Student: The target is a DUF4287 domain-containing protein from Actinomycetes: MGLNHSEETHKRLVEKVPECTGREMTEWFKLMNDGPSFSRFDDRVRWLSSEYALAHGHATAIVHEYDLVKAHRRMG

The starting antibody Fv, numbered sequentially along each chain, is: VH: QVQLVQSGAEVKKPGSSVKVSCKASGYSLINYLVHWVRQAPGQGLEWIGVINMFNGLTAYNQKFKGRATITADKSTSTAYMELSSLRSEDTAVYYCARSPGSPSPNASFFEVWGQGTLVTVSS VL: QIQLTQSPSSLSASVGDRVTITCSASSSDYPLYWYQQKPGKAPKAWIYKGSNLASGVPSRFSGSGSGTDYTLTISSLQPEDFATYYCQQSDFDNRTFGGGTKVEIK

Backbone model:
Amino acid sequence: MGLNHSEETHKRLVEKVPECTGREMTEWFKLMNDGPSFSRFDDRVRWLSSEYALAHGHATAIVHEYDLVKAHRRMG
Amino acid sequence: QVQLVQSGAEVKKPGSSVKVSCKASGYSLINYLVHWVRQAPGQGLEWIGVINMFNGLTAYNQKFKGRATITADKSTSTAYMELSSLRSEDTAVYYCARSPGSPSPNASFFEVWGQGTLVTVSS
Amino acid sequence: QIQLTQSPSSLSASVGDRVTITCSASSSDYPLYWYQQKPGKAPKAWIYKGSNLASGVPSRFSGSGSGTDYTLTISSLQPEDFATYYCQQSDFDNRTFGGGTKVEIK
Repeated sequence: MGLNHSEETHKRLVEKVPECTGREMTEWFKLMNDGPSFSRFDDRVRWLSSEYALAHGHATAIVHEYDLVKAHRRMG
Repeated sequence: QVQLVQSGAEVKKPGSSVKVSCKASGYSLINYLVHWVRQAPGQGLEWIGVINMFNGLTAYNQKFKGRATITADKSTSTAYMELSSLRSEDTAVYYCARSPGSPSPNASFFEVWGQGTLVTVSS
Repeated sequence: QIQLTQSPSSLSASVGDRVTITCSASSSDYPLYWYQQKPGKAPKAWIYKGSNLASGVPSRFSGSGSGTDYTLTISSLQPEDFATYYCQQSDFDNRTFGGGTKVEIK
């Protein structure tokens, strides 16, 4: 639902987040924890990209990985 | 402490362009967003746009799309705003302001402001 | 398309008075911020995310919000609080400021 590109493309975007955004993925997760509580995936991507002026691909990768981490913690 | 220093006042004719600079004094802007806000005499504040100093990407208030161009020079920690096709109603003080970096999710809280640049557009 | 309505547009009060300024937002989904601006000077960051004071802001200032209604309160007005106060909210597309509330000392 949240991704509109291949899994291989997603992995490459995730790997590029630190060098392209200047922050490690864990720093983005910390910001997401403290940010507004939009329920829709697309709204969280739009918020992140508009607030920090990020490329759409990087914002999408960050939100997707954040949701995976959150879902894992709830299961585990 | 931290400061943003802007270029000096300008007097312009209608139809011309103006380019205002905003420089971090004694520190780097690389991990900040730099916003531009204007204030016409006796009026309130109006957001123009923003640049991400790290990646160079911009976003604009739709009112100014096509007339405003925000750029940056990362090596000198300087942001620029150029406004074209000037009209008398563009007479205002133009401010730059930075929003906080990590870890706060307050990218739209303008923590530090430049001193302002008066742009007067008159015939 | 955020709209912010500040009220009152101006007020006069005495030193020691409790002053309340309101900002009515068209959306409750986005954080709301406050700035203080003195004549001839740039705005200063004042309150973030509705209720958090920026560094250096005196404790007599407070912010609160419920739904779309936000307030900035000065518990005991001081001479240095003479200023115009602006609220601001961002959405996906814009950063919108309220019209401002000018606080004058009697």

Tutor: Every structure and effect here comes from a computed prediction of the interface, not from measurement.

Student: What do heavy-chain N55Y and S102W do in the first trial?

Tutor: They are predicted to be very harmful. Originally, N55 in CDR-H2 hydrogen-bonds to the backbone of target A53, while S102 in CDR-H3 hydrogen-bonds to and rests against target R23. The variant cannot be placed reliably, perhaps because large rings crowd these sites.

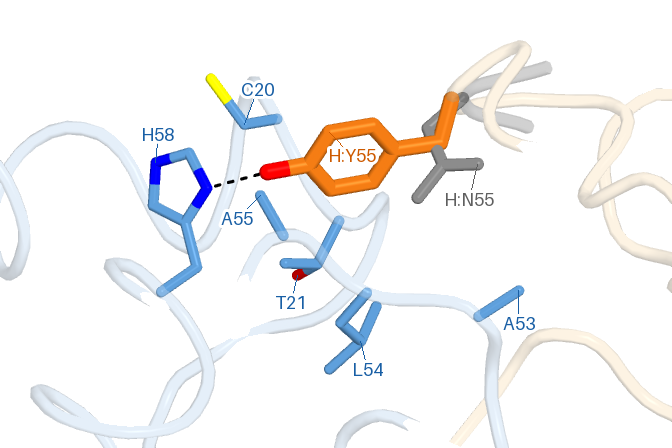
Heavy-chain N55Y near target A53, L54 and A55, with the old side chain gray, the new one orange and target residues blue. In every panel, a dashed line is a polar contact in that particular model; the text goes by what most predictions agree on, which may be fewer bonds.

Student: And heavy-chain L57I with S104D?

Tutor: That scores far below the start. L57 lies against target L54 and A55, and S104 makes a backbone hydrogen bond to target Y52. The new arrangement is uncertain; either altered branching or added charge could be responsible.

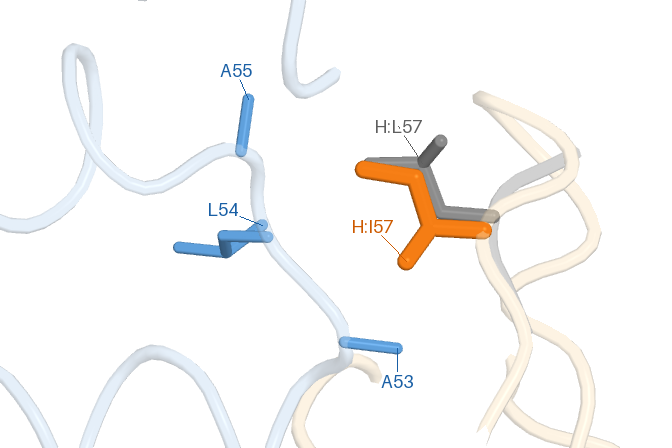
Heavy-chain L57I, overlaid on the earlier pose beside target A53, L54 and A55.

Student: What about heavy-chain P103N and A107S in CDR-H3?

Tutor: Predicted binding is reduced, and the pose becomes doubtful. P103 only grazes target L31, whereas A107 nestles against target E51 and Y52. Losing proline may loosen the loop, or a hydroxyl may fit poorly in alanine's place.

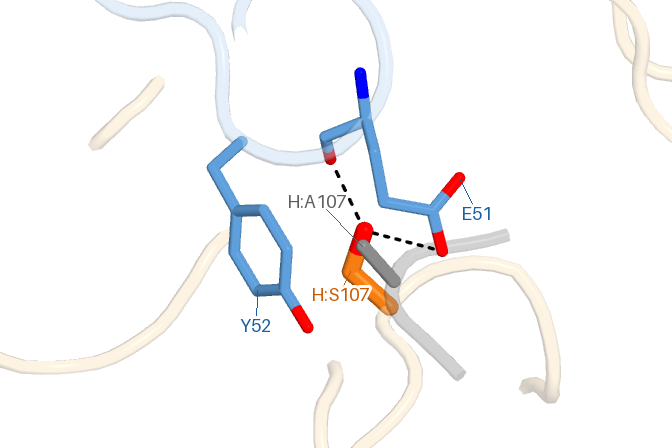
Heavy-chain A107S beside target E51 and Y52.

Student: How does heavy-chain F54L fare with S104D?

Tutor: The modelled interaction gets much weaker, with no dependable placement. F54 in CDR-H2 covers target E19, C20, T21 and G22, which leucine may do less well than a flat ring. However, S104D recurs here and could explain the loss itself.

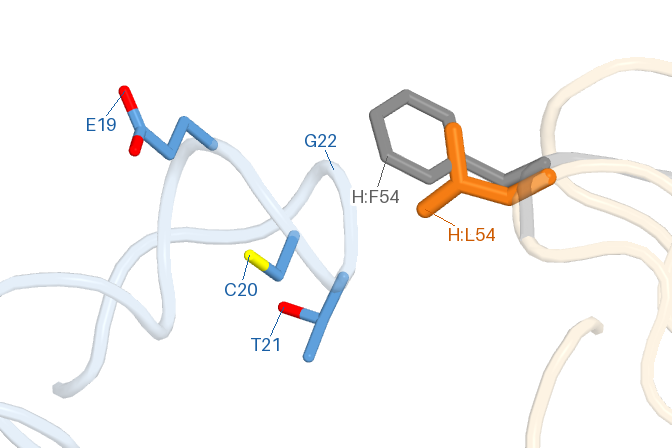
Heavy-chain F54L, overlaid on the earlier pose beside target E19 to G22.

Student: Suppose heavy-chain F54A accompanies light-chain S90Y?

Tutor: The pair is predicted to be severely damaging. Alanine removes the ring, and tyrosine replaces a small CDR-L3 residue that hydrogen-bonds to target E51. Without a trustworthy pose, lost packing and crowding remain guesses.

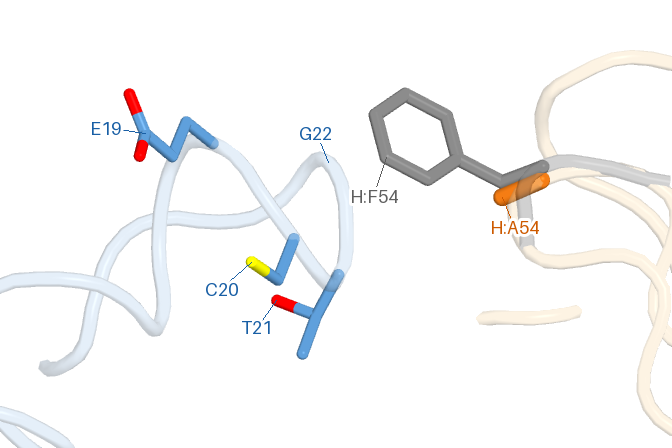
Heavy-chain F54A, overlaid on the earlier pose beside target E19 to G22.

Student: And heavy-chain F54S with light-chain D29W?

Tutor: Predicted binding is greatly reduced, so the start remains the best design so far. The F54 ring goes again, while D29 in CDR-L1, which merely brushes target P36 and F38, becomes bulky. Their new contacts are unresolved.

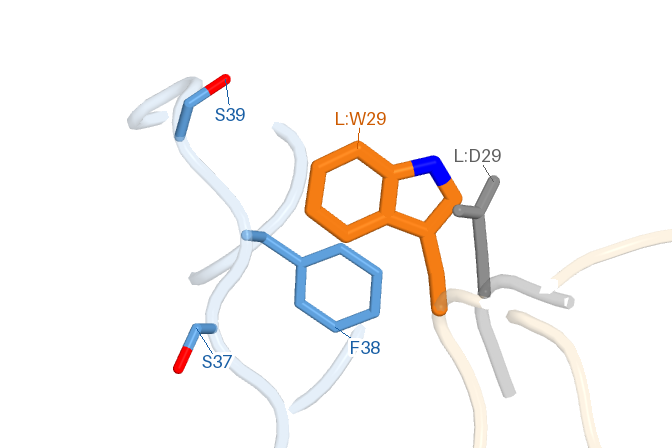
Light-chain D29W near target S37, F38 and S39.

Student: What happens with light-chain D91N and F92Y in CDR-L3?

Tutor: The modelled interaction gets much stronger, and both substitutions carry forward. D91 skims target S50, while N91 has no lasting contact. F92 lies against target F38, D43, R46 and W47; Y92 keeps R46 and adds a backbone hydrogen bond to target S50.

Light-chain Y30 gains packing against target E51, but heavy-chain S102, P105 and S108 lose some contacts. These shifts do not readily explain the gain. Removing a negative charge near an acidic target surface may contribute.

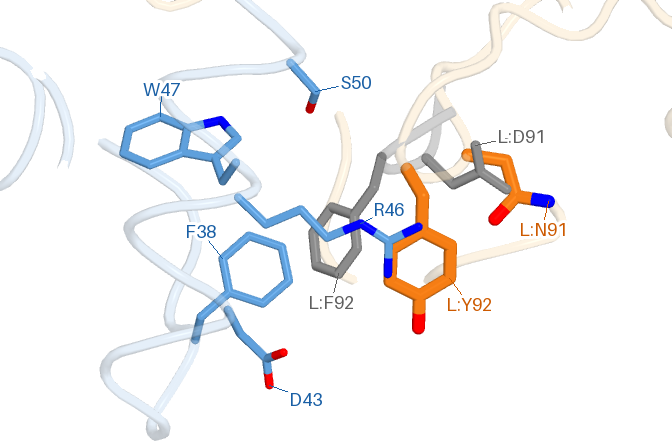
Light-chain F92Y and D91N with target F38, D43, R46, W47 and S50.

Student: From there, what about heavy-chain N31F and light-chain D29E?

Tutor: They score far below the best design so far, leaving the pose uncertain. N31 in CDR-H1 touches and hydrogen-bonds to target R23, a bond phenylalanine's side chain cannot make. D29 now rests against target F38, where the longer glutamate might fit poorly.

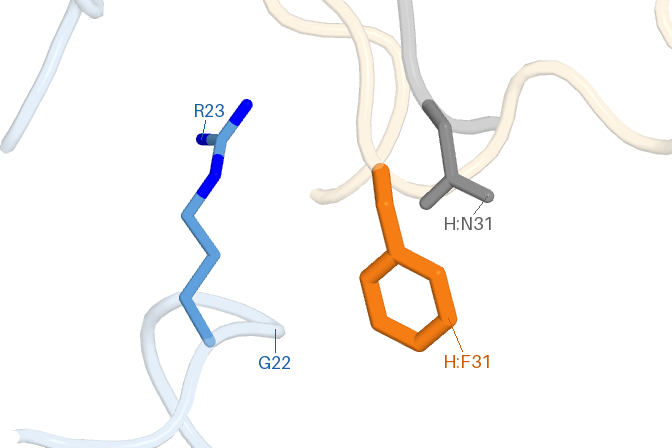
Heavy-chain N31F beside target G22 and R23.

Student: And heavy-chain N55L with S102K?

Tutor: This is predicted to be very harmful. Leucine cannot reproduce the hydrogen bond to target A53, and lysine brings positive charge to where serine meets target R23 and W28. Repulsion is plausible, though no reliable structure shows it.

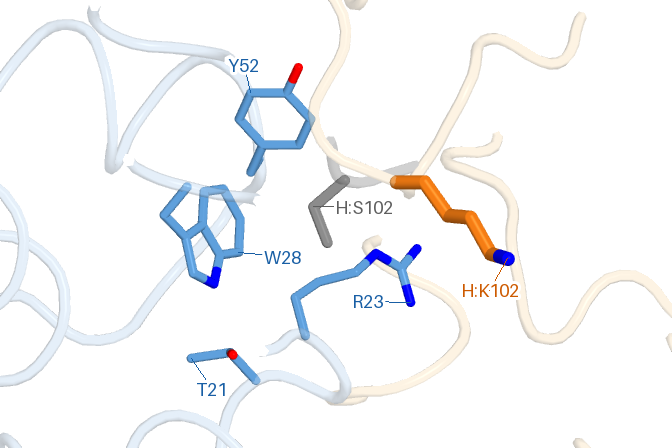
Heavy-chain S102K among target T21, R23, W28 and Y52.

Student: What do light-chain Y30W and Y92F do?

Tutor: Predicted binding is improved, and both are kept. W30 meets target F38, W47 and E51 as tyrosine does, perhaps covering them more fully. F92 trades the bond to target S50 for its original packing, and light-chain R95 gains a salt bridge to target E51. Tyrosine at 92 is therefore unnecessary for scoring above the start.

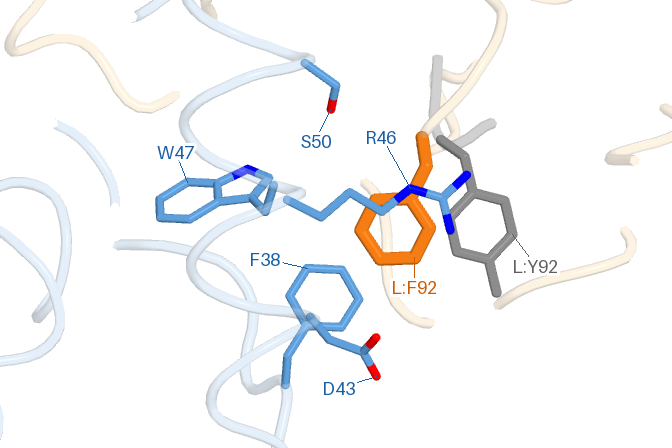
Light-chain Y92F with target F38, D43, R46, W47 and S50.

Student: How about heavy-chain G101R with light-chain S90N?

Tutor: The modelled interaction gets weaker. G101 hardly reaches target Y52, whereas R101 makes a backbone hydrogen bond to target R23, and N90 retains the bond to target E51. The contacts do not explain the decline, though neighbouring arginines might repel.

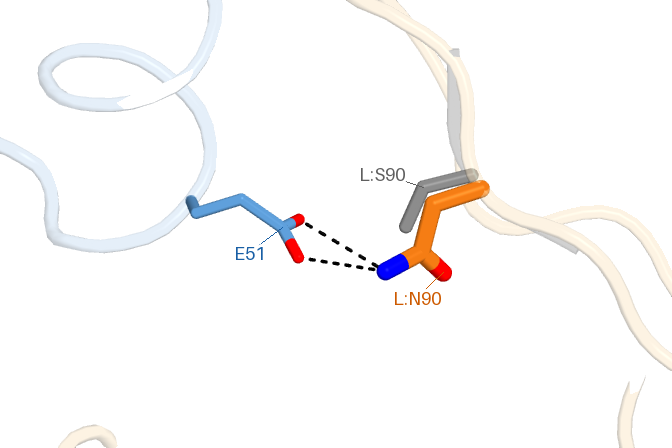
Light-chain S90N beside target E51.

Student: And heavy-chain F54G with light-chain S90Y?

Tutor: Predicted binding is sharply reduced, with no credible pose. Glycine strips away the ring covering target E19 to G22, and tyrosine may again be too large beside target E51. Their effects cannot be separated.

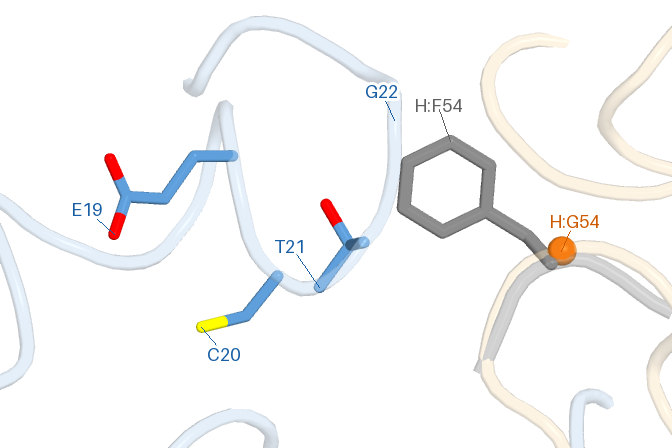
Heavy-chain F54G, overlaid on the earlier pose beside target E19 to G22.

Student: What follows from heavy-chain S108N and light-chain D29I?

Tutor: They are predicted to be highly damaging. S108 hydrogen-bonds to target E51, and D29 touches target F38. The replacements cannot be located confidently, but asparagine may be too long to preserve serine's geometry.

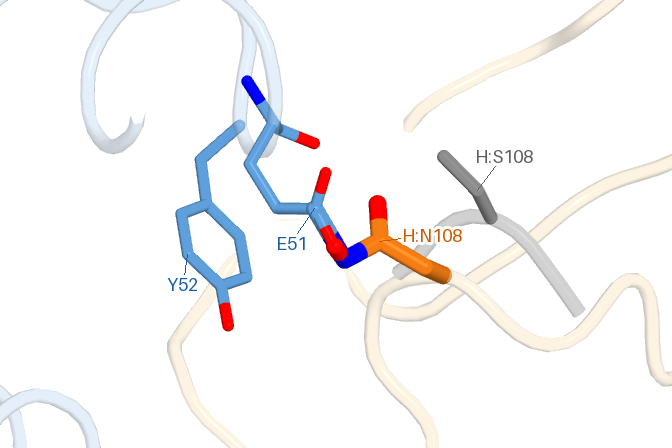
Heavy-chain S108N near target E51 and Y52.

Student: What about heavy-chain S102P with light-chain D93E?

Tutor: This is predicted to be advantageous and becomes the best design so far. P102 keeps serine's backbone hydrogen bond to target R23 and its packing against R23 and W28, while adding target E27, L31 and Y52. E93 preserves the salt bridge to target R46. Heavy-chain P103 also reaches target K30, and light-chain K49 bonds to the backbone of target D34. Proline's compact ring plausibly fills a hollow and steadies the loop, although E93 may contribute too.

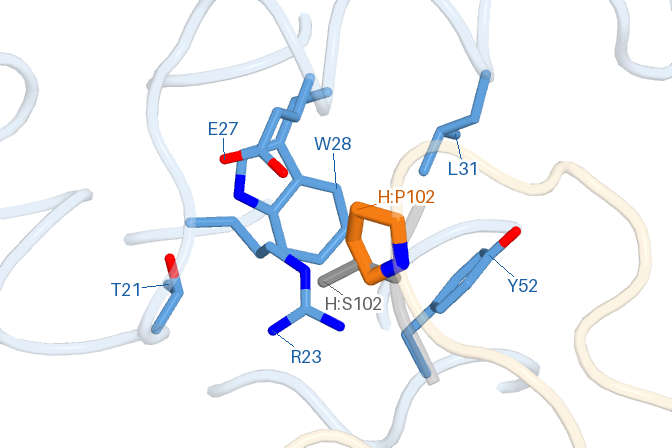
Heavy-chain S102P among target R23, E27, W28, L31 and Y52.

Student: And heavy-chain P105I with A107N?

Tutor: That scores far below the best design so far. I105 retains proline's contacts with target L31 and D34, and N107 adds hydrogen bonds to target E51 while keeping alanine's packing. However, heavy-chain P102 loses target E27 and L31, and heavy-chain P103 loses target K30. This suggests a loop shift that costs more than the new bonds provide.

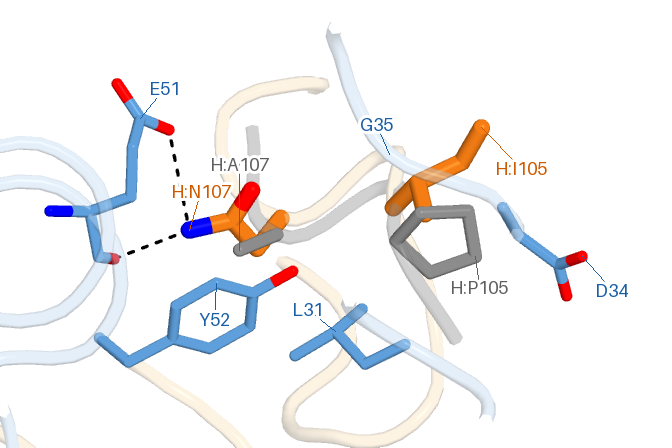
Heavy-chain P105I and A107N with target L31, D34, E51 and Y52.

Student: How do heavy-chain G101E and light-chain F92W fare?

Tutor: Predicted binding is essentially unchanged, so neither is kept. W92 touches the same residues as phenylalanine. Unlike glycine, E101 forms a salt bridge with target R23, and heavy-chain P105 gains contacts with target G35 and Y52. Heavy-chain N31 loses its hold on R23, possibly cancelling those gains.

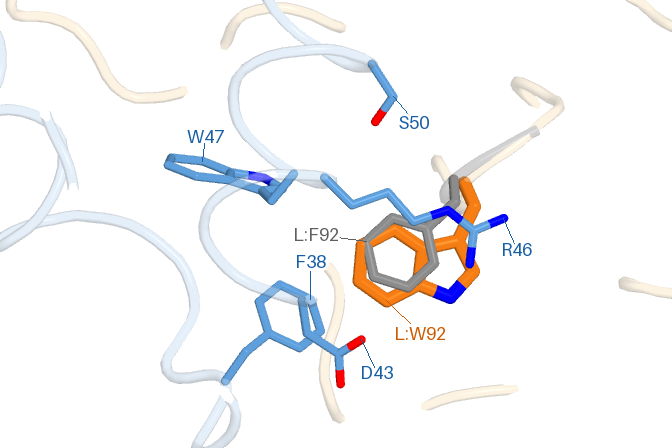
Light-chain F92W against target F38, D43, R46 and W47.

Student: And heavy-chain L57N with light-chain R95K?

Tutor: They are predicted to be tolerated, scoring about level, and are not carried forward. L57 touches target A53 and A55; N57 keeps A53 and hydrogen-bonds to its backbone. K95 retains the salt bridge to target E51 but loses arginine's bond to the backbone of target S50. Light-chain S90 also loses its bond to E51, suggesting that bond is dispensable here.

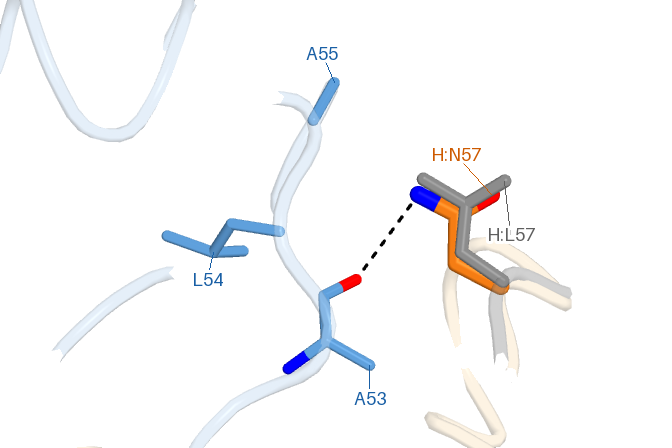
Heavy-chain L57N beside target A53, L54 and A55.

Student: Which design is best overall?

Tutor: It carries heavy-chain S102P and light-chain Y30W, D91N and D93E, and scores far above the start with a confidently predicted interface. Its sequence is: VH: QVQLVQSGAEVKKPGSSVKVSCKASGYSLINYLVHWVRQAPGQGLEWIGVINMFNGLTAYNQKFKGRATITADKSTSTAYMELSSLRSEDTAVYYCARSPGPPSPNASFFEVWGQGTLVTVSS VL: QIQLTQSPSSLSASVGDRVTITCSASSSDWPLYWYQQKPGKAPKAWIYKGSNLASGVPSRFSGSGSGTDYTLTISSLQPEDFATYYCQQSNFENRTFGGGTKVEIK

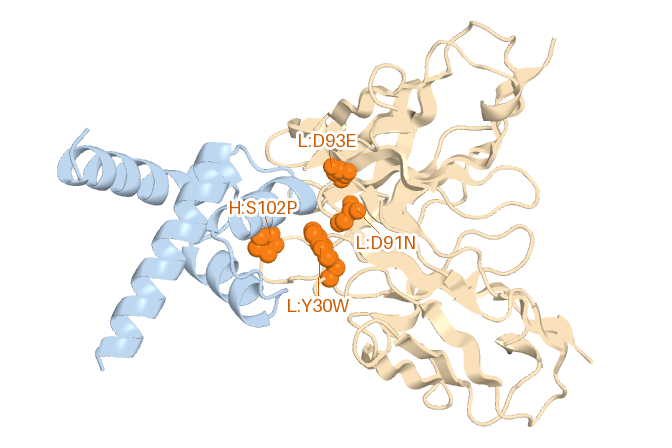
The final complex, with the target pale blue, the binder pale orange and side chains differing from the start as orange spheres.

Student: What does this target want from a binder?

Tutor: The predictions favor aromatic rings on two patches: heavy-chain F54 over target E19 to G22, and light-chain W30 and F92 around target F38 and W47. They favor compact CDR-H3 residues, with heavy-chain P102, P103 and P105 along the target helix spanning E27 to D34, and heavy-chain S104, A107 and S108 by target E51 and Y52.

The preferred polar partners are heavy-chain N31 for target R23, heavy-chain N52 and N55 for the target backbone at Y52 and A53, an acid at light-chain 93 for target R46, and a base at light-chain 95 for target E51. Light-chain 91 is neutral in the higher-scoring designs.

The predictions disfavor losing the ring at heavy-chain 54, aspartate at heavy-chain 104, tryptophan or lysine at heavy-chain 102, and enlarging heavy-chain 107, heavy-chain 108 or light-chain 90. Because every trial pairs substitutions, each single-position preference remains an inference.